A binder for this site has to satisfy two kinds of chemistry at once. The target, a DUF2769 domain-containing protein from Methanomassiliicoccales, presents nonpolar side chains among charged arginines and exposed loop backbone, so covering the greasy parts risks taking water away from polar groups.

Target sequence: MVMAEIDMERFESEIRRLNALPPEEHEAWVRSMTELCRCPDCATYTECNLRNRELLFCYLGRSEGCEMPSRTCDCPVCLVTDELGLKFSFYCRMGPEKLLRE

Starting design, a 77-residue minibinder: QSRRRLIRNAREVMAYYREVVDEIESPAELRSMINYVDYVLNKTRNMRHPEILELRRELRELRRRLARRLEEVRRRQ

Predicted complex (target, then binder):
Amino acid sequence: MVMAEIDMERFESEIRRLNALPPEEHEAWVRSMTELCRCPDCATYTECNLRNRELLFCYLGRSEGCEMPSRTCDCPVCLVTDELGLKFSFYCRMGPEKLLRE
Amino acid sequence: QSRRRLIRNAREVMAYYREVVDEIESPAELRSMINYVDYVLNKTRNMRHPEILELRRELRELRRRLARRLEEVRRRQ
């Protein structure tokens, strides 16, 4: 049972904290995470995503209106991964971590 | 129903993983893909519904493919 003990608790606690924030504090946190977000430098990120200002797919959700190639994913080396305790990848195509855990 | 949602999400992820696995050259990326497969296997370990048993068989096959790719990539580094 290798990796059966993936630490799921960090993300769960962070989500509970974020869900309890007043709207203004939550928006400030989102802006701070957007500055850490590595997606604009990822091979999978397109001009469509840039025009639509789509970022932070791991938290905000997958792209709704852009076709994105199935290429490599930089999420494992993104600073947001450490901030939220993220364990998966390909969020821009597959949806946010919370959805993948449901 | 949560079982149907779990199966749908997992199959969508698996389809993408199969599409990209031979292109991935990062061990960290392959590890994150294996993490997802292991997460679903662990979550479903006590479920006996026929659709879940089939999903688990497919996940184990995918896990072997990902693990082989991870080994290939590590040998090149």
């Amino acid at each position: 049972m290798v990796m059966a003990e993936i630490d799921m608790e960090r993300f769960e606690s962070e989500i509970r904290r974020l869900n309890a924030l007043p709207p203004e504090e939550h928006e400030a946190w989102v802006r701070s995470m957007t500055e850490l977000c590595r997606c604009p430098d990822c091979a999978t990120y397109t001009e469509c995503n840039l025009r639509n200002r789509e970022l932070l797919f791991c938290y905000l959700g997958r792209s709704e209106g852009c076709e994105m190639p199935s290429r490599t994913c930089d999420c494992p080396v993104c600073l947001v991964t450490d901030e939220l305790g993220l364990k998966f990848s390909f969020y821009c195509r597959m949806g946010p971590e919370k959805l993948l855990r449901e | 129903q949560s079982r149907r949602r779990l199966i749908r999400n997992a199959r969508e992820v698996m389809a993408y993983y199969r599409e990209v696995v031979d292109e991935i050259e990062s061990p960290a990326e392959l590890r994150s893909m294996i993490n997802y497969v292991d997460y679903v296997l662990n979550k479903t370990r006590n479920m006996r519904h026929p659709e879940i048993l089939e999903l688990r068989r497919e996940l184990r096959e995918l896990r072997r493919r990902l693990a082989r790719r991870l080994e290939e990539v590590r040998r090149r580094q």

Every structure here is computed, and every verdict on binding is predicted from the modelled interface, not measured.

The binder meets the target with two helices. Helix 1 lies against target Arg71, Arg93 and Met94, while helix 2 runs from target Cys73 across Phe90 and Phe88 to Arg101. Each candidate is made from, and compared with, the best design so far, called the incumbent.

## Candidate 1: Y36V, Y39V

As far as binding the target goes, Y36V with Y39V is predicted to be severely detrimental. Both helix 2 tyrosines rest on target Phe88, with binder Tyr36 also reaching target Leu100 and binder Tyr39 hydrogen-bonding to the backbone of target Arg101. The variant cannot be placed reliably, so its contacts are unknown. Short valines plausibly leave this surface uncovered.

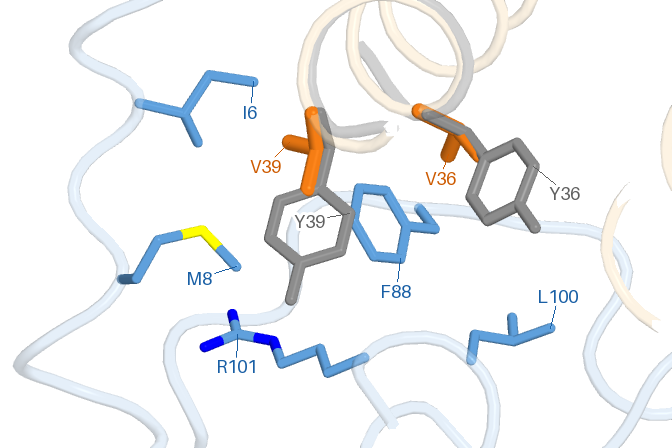
Y36V and Y39V overlaid on the earlier pose, with old side chains gray, new ones orange, and target residues including Phe88, Leu100 and Arg101 blue. Here and below, any dashes link polar atoms that lie close in one sampled model; a bond that most other predictions lack is treated as absent in the text.

## Candidate 2: N42L

The predicted consequence of N42L is preserved binding. Binder Asn42, on helix 2, has no consistent partner, whereas leucine meets target Met3. The added nonpolar contact brings no clear advantage, and the incumbent stays.

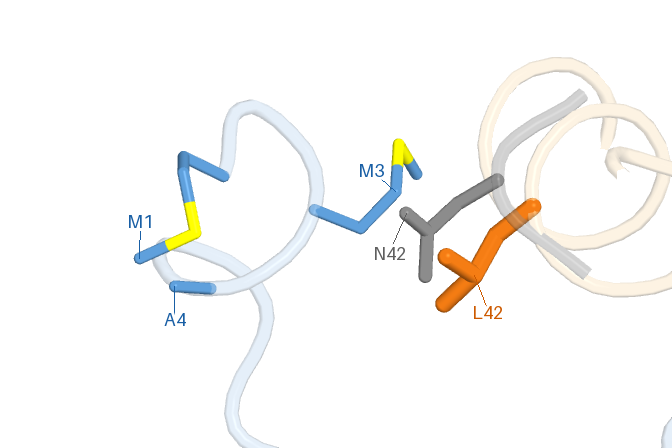
N42L beside target Met1, Met3 and Ala4.

## Candidate 3: N9E, D38E

The variant with N9E and D38E is expected to bind far more weakly than the incumbent. Binder Asn9 on helix 1 only grazes target Leu99, and binder Asp38 on helix 2 touches target Met3. No dependable pose emerges for the variant. A new carboxylate near target Leu99 and Glu102 may be unwelcome, but neither mutation is tested alone.

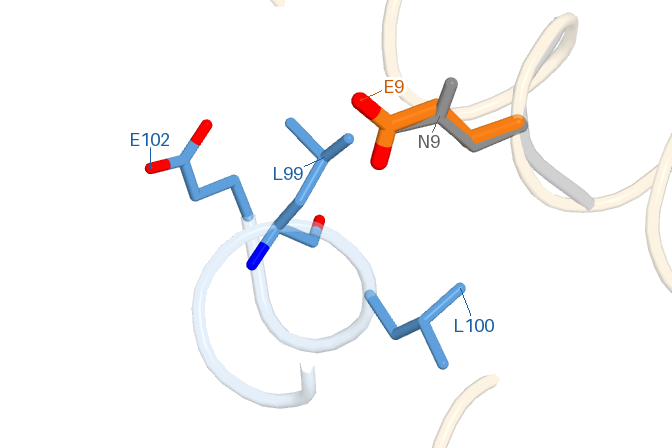
N9E overlaid on the earlier pose, near target Leu99, Leu100 and Glu102.

## Candidate 4: Y16R

For predicted binding, Y16R is detrimental. Binder Tyr16, on helix 1, lies against target Arg93 and Met94 and hydrogen-bonds to the former. Arginine keeps only the methionine contact. A flexible cation is probably a poor substitute for a ring next to a positively charged target residue.

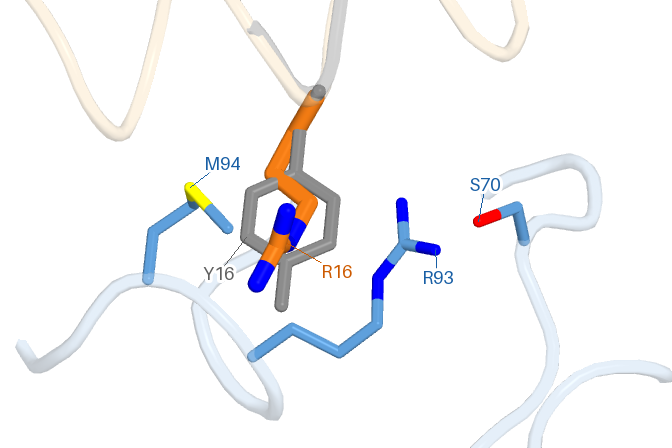
Y16R with target Ser70, Arg93 and Met94.

## Candidate 5: E29D

The computed consequence of E29D is strengthened binding, and this candidate becomes the incumbent. Binder Glu29, early in helix 2, touches target Thr72, Cys73 and Phe90. Aspartate retains only target Cys73, including the hydrogen bond to its backbone. The shorter side chain may preserve that bond while keeping its charge away from the aromatic ring.

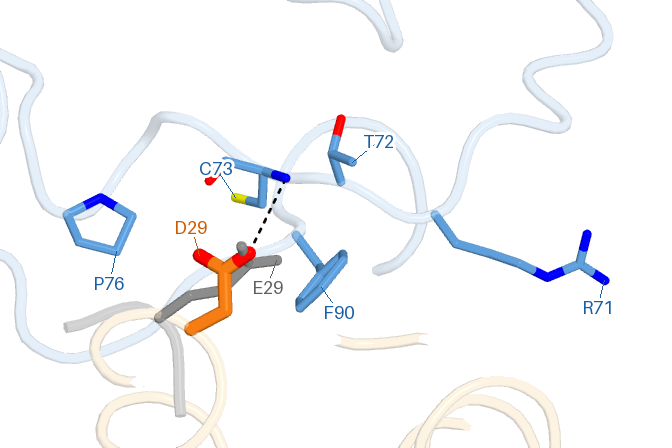
E29D with target Thr72, Cys73 and Phe90.

## Candidate 6: Y16S

The Y16S variant is modelled as a weaker binder than the incumbent, whose Tyr16 now covers target Phe90, Arg93 and Met94. Serine hydrogen-bonds to target Arg93 and still touches Met94, but loses Phe90. Even a new salt bridge from binder Glu19 to target Arg93 does not compensate, suggesting that the ring's packing matters more than polar bonds here.

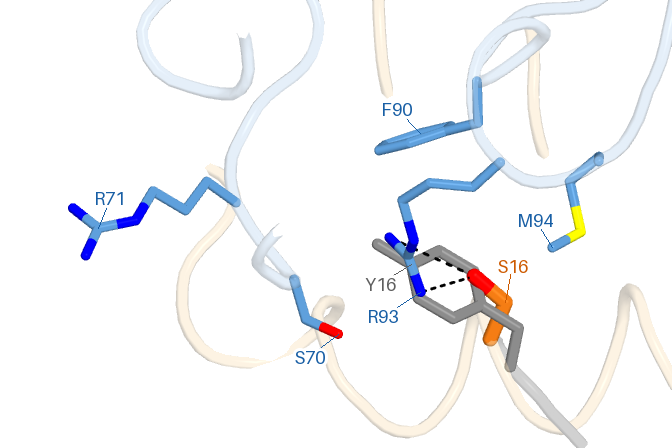
Y16S with target Phe90, Arg93 and Met94.

## Candidate 7: E23F, I24Y

Where binding is concerned, E23F with I24Y is predicted to be highly detrimental. Binder Glu23, at the end of helix 1, forms a salt bridge with target Arg71, while phenylalanine finds no lasting partner. In the adjoining binder loop, Tyr24 engages target Arg71, Thr72 and Phe90 more than isoleucine does. The lost charge pair may outweigh this gain, or the bulky tyrosine may fit awkwardly.

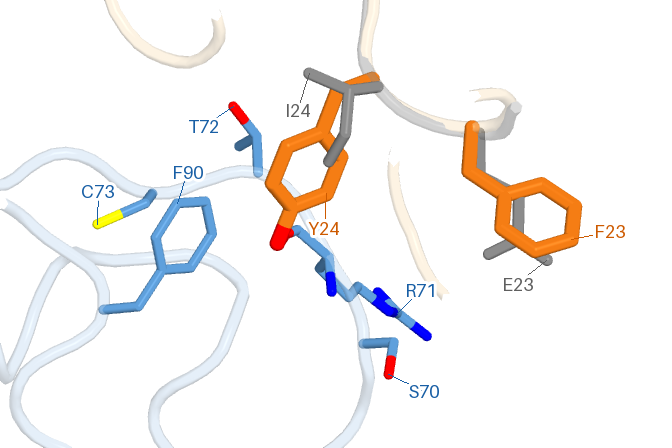
E23F and I24Y with target Arg71, Thr72 and Phe90.

## Candidate 8: E12D, Y16W, N35E

The expected consequence of E12D, Y16W and N35E is weakened binding. Shortening binder Glu12 on helix 1 breaks its salt bridge with target Arg62. Binder Trp16 keeps the tyrosine's partners, and binder Glu35 on helix 2 trades a hydrogen bond to the backbone of target Lys87 for a salt bridge with that lysine. Either lost bond, or the larger ring, could be responsible.

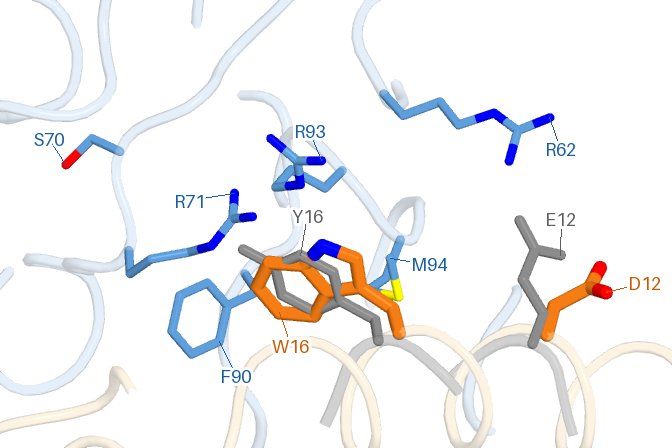
Y16W and E12D with target Arg62, Phe90, Arg93 and Met94.

## Candidate 9: Y16T, V20Q, D29F

The variant carrying Y16T, V20Q and D29F is predicted to bind more weakly than the incumbent. Binder Thr16 loses target Arg93, while binder Gln20 shifts from target Arg71 to Ser70 and Phe90. Binder Phe29 gives up the hydrogen bond to target Cys73 and spreads onto Phe90, which binder Met33 no longer touches. The new side chains may be displacing a useful contact.

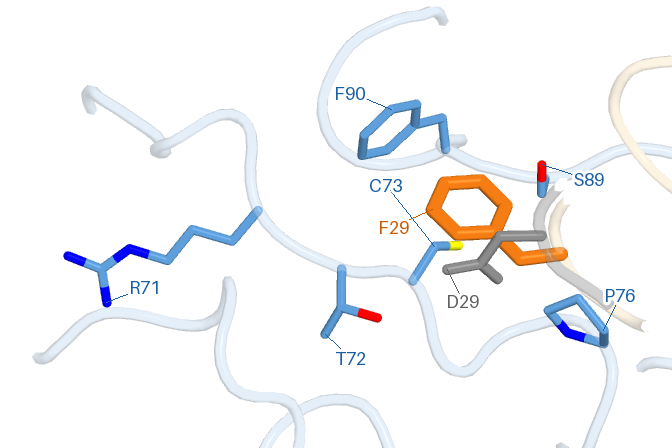
D29F with target Thr72, Cys73, Ser89 and Phe90.

## Candidate 10: M33S

In terms of modelled binding, M33S is detrimental. Binder Met33 reaches from helix 2 to target Phe90, which serine scarcely brushes. The hydrogen bond from binder Ser32 to target Ser89 also disappears. The target ring seems to need the cover of a longer side chain.

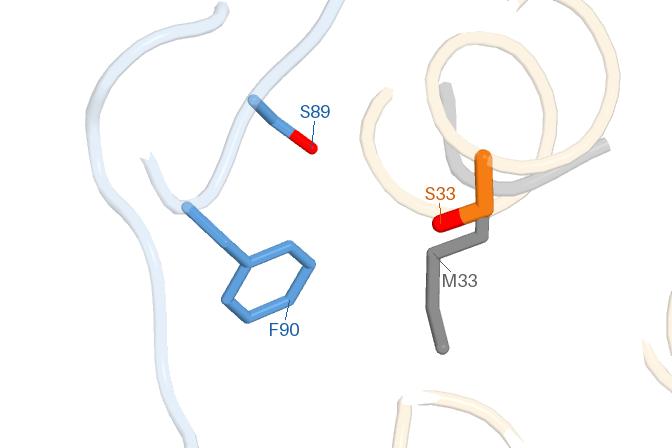
M33S with target Ser89 and Phe90.

## Candidate 11: M33K

The predicted consequence of M33K is weakened binding. Lysine does reach target Phe90, as methionine does, and it adds a hydrogen bond to target Ser89. Taken with the serine result, this suggests that length alone is insufficient and that the side chain should also be nonpolar, since burying a charge is costly.

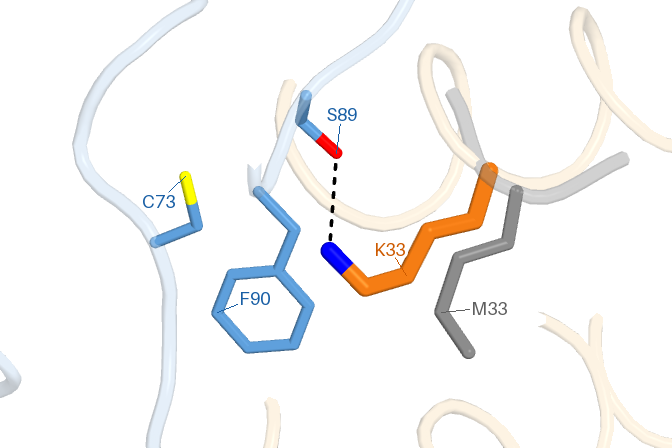
M33K with target Cys73, Ser89 and Phe90.

## Candidate 12: S32D

The S32D variant is about level with the incumbent in computed binding and is not carried forward. At this helix 2 position, both serine and aspartate touch target Phe88 and hydrogen-bond to target Ser89, so they appear to do the same job.

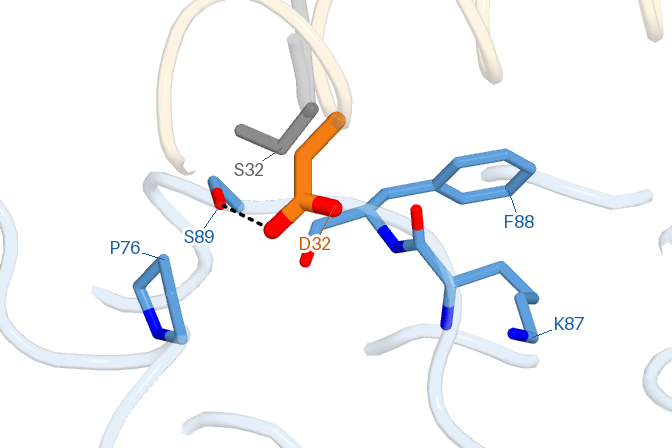
S32D with target Lys87, Phe88 and Ser89.

## Candidate 13: Y16F, D29V

As far as predicted binding goes, Y16F with D29V is greatly beneficial, and both mutations enter the incumbent. Binder Phe16 sheds the hydroxyl but keeps a ring against target Phe90, Arg93 and Met94. Binder Val29 forfeits the hydrogen bond to target Cys73 and nestles against target Cys73, Pro76 and Phe90. Both changes probably make this patch cheaper to dehydrate, although their shares cannot be separated.

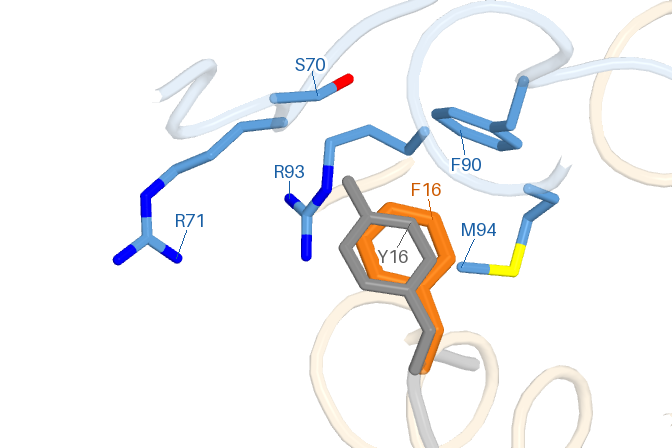
Y16F with target Phe90, Arg93 and Met94.

## Candidate 14: F16I, Y39G

The modelled consequence of F16I and Y39G is sharply weakened binding. Binder Ile16 misses target Phe90, and binder Met33 loses it too. Glycine at binder position 39 abandons target Met8, Phe88 and Arg101, and tends to destabilize helices. Damage to both helices' contacts may explain the size of the drop.

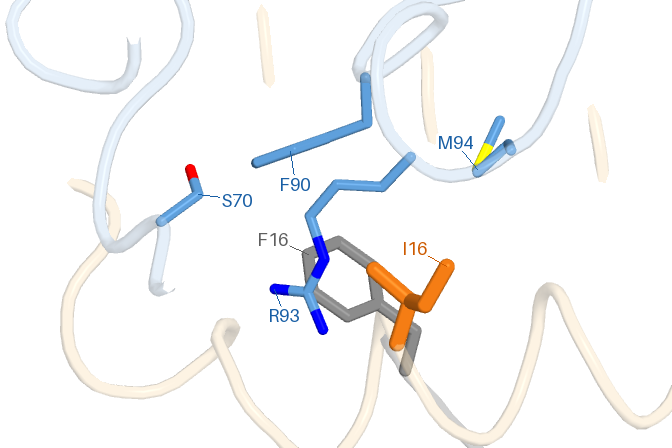
F16I with target Phe90, Arg93 and Met94.

## Candidate 15: N9R, S32T, Y39H

The variant with N9R, S32T and Y39H is predicted to bind more strongly than the incumbent and replaces it. Unlike asparagine, binder Arg9 settles against target Leu99 and Leu100. Binder Thr32 keeps the hydrogen bond to target Ser89 and adds contact with Lys87. Binder His39 loses target Met8 but retains Phe88 and the bond to the Arg101 backbone. Extra packing is a plausible cause, though no single mutation can be credited.

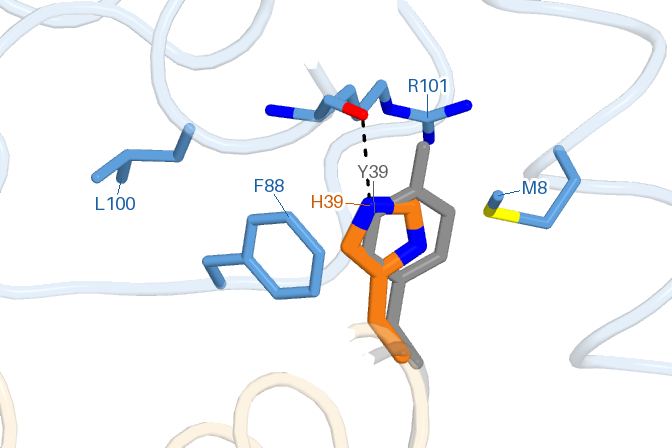
Y39H with target Met8, Phe88 and Arg101.

## Candidate 16: Y17Q, V20A

For binding, Y17Q with V20A is computed to be neutral, so the incumbent stands. On helix 1, binder Tyr17 only skims target Phe90, and glutamine has no regular partner. Binder Ala20 touches target Arg71, as valine does. Little seems to be lost at either position.

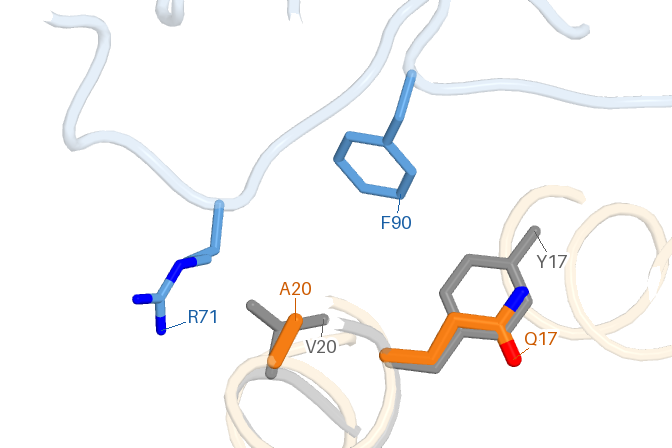
Y17Q and V20A with target Arg71 and Phe90.

## Candidate 17: R4E, H39R

The expected consequence of R4E and H39R is preserved binding, and neither is kept. Binder position 4 makes no sustained contact with either charge. Binder Arg39 reproduces histidine's contacts with target Phe88 and Arg101, backbone hydrogen bond included, suggesting that a ring is optional here.

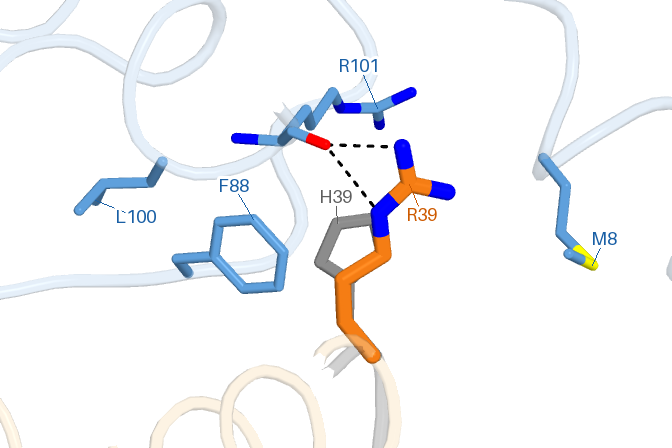
H39R with target Phe88, Leu100 and Arg101.

## Candidate 18: R5K, H49E

The variant with R5K and H49E is essentially no different in predicted binding from the incumbent, which stays. Binder positions 5, in helix 1, and 49, in a loop, have no stable target contact before or after, which fits the result.

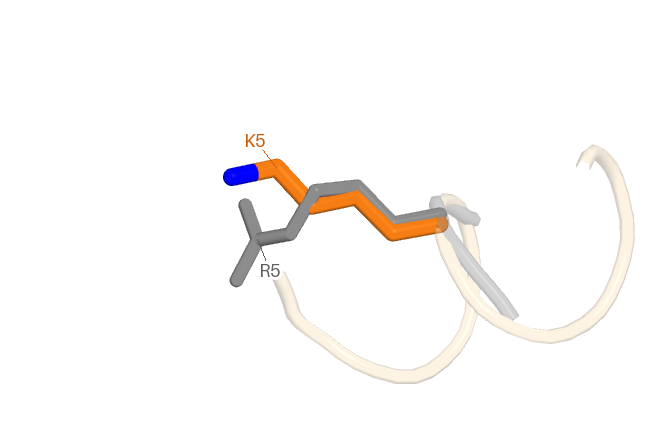
R5K, with no target residue near enough to draw.

## What the target asks of a binder

The best design of the series carries N9R, Y16F, E29V, S32T and Y39H relative to the start, and is predicted to bind far better.

Its sequence: QSRRRLIRRAREVMAFYREVVDEIESPAVLRTMINYVDHVLNKTRNMRHPEILELRRELRELRRRLARRLEEVRRRQ

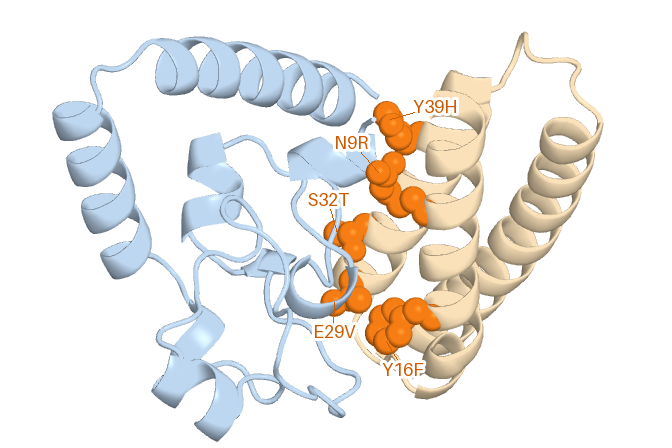
The final complex, with the target pale blue, the binder pale orange, and side chains that differ from the start as orange spheres.

The predictions favor a nonpolar center around target Phe90, supplied by binder Phe16, Val29 and Met33. Position 16 appears to suit a modest aromatic ring, position 29 a compact side chain, and position 33 a long, uncharged one.

Around target Phe88, they favor keeping binder Tyr36 and a side chain at position 39 that can both pack and hydrogen-bond to the target Arg101 backbone, as tyrosine, histidine and arginine do. Binder position 32 accepts small partners for target Ser89. At the rim, the favored design pairs binder Glu12 with target Arg62, binder Glu19 and Glu23 with target Arg71, binder Asn35 with the target Lys87 backbone, and binder Arg9 with target Leu99 and Leu100. Evidence for the rim comes from contacts and combined mutations, so it is less specific.

The predictions disfavor serine or a positive charge at binder positions 16 and 33, as well as combinations that strip back positions 36 and 39 or break the rim salt bridges. Additional contacts alone do not ensure better predicted binding, because their chemistry must also suit the surface they cover.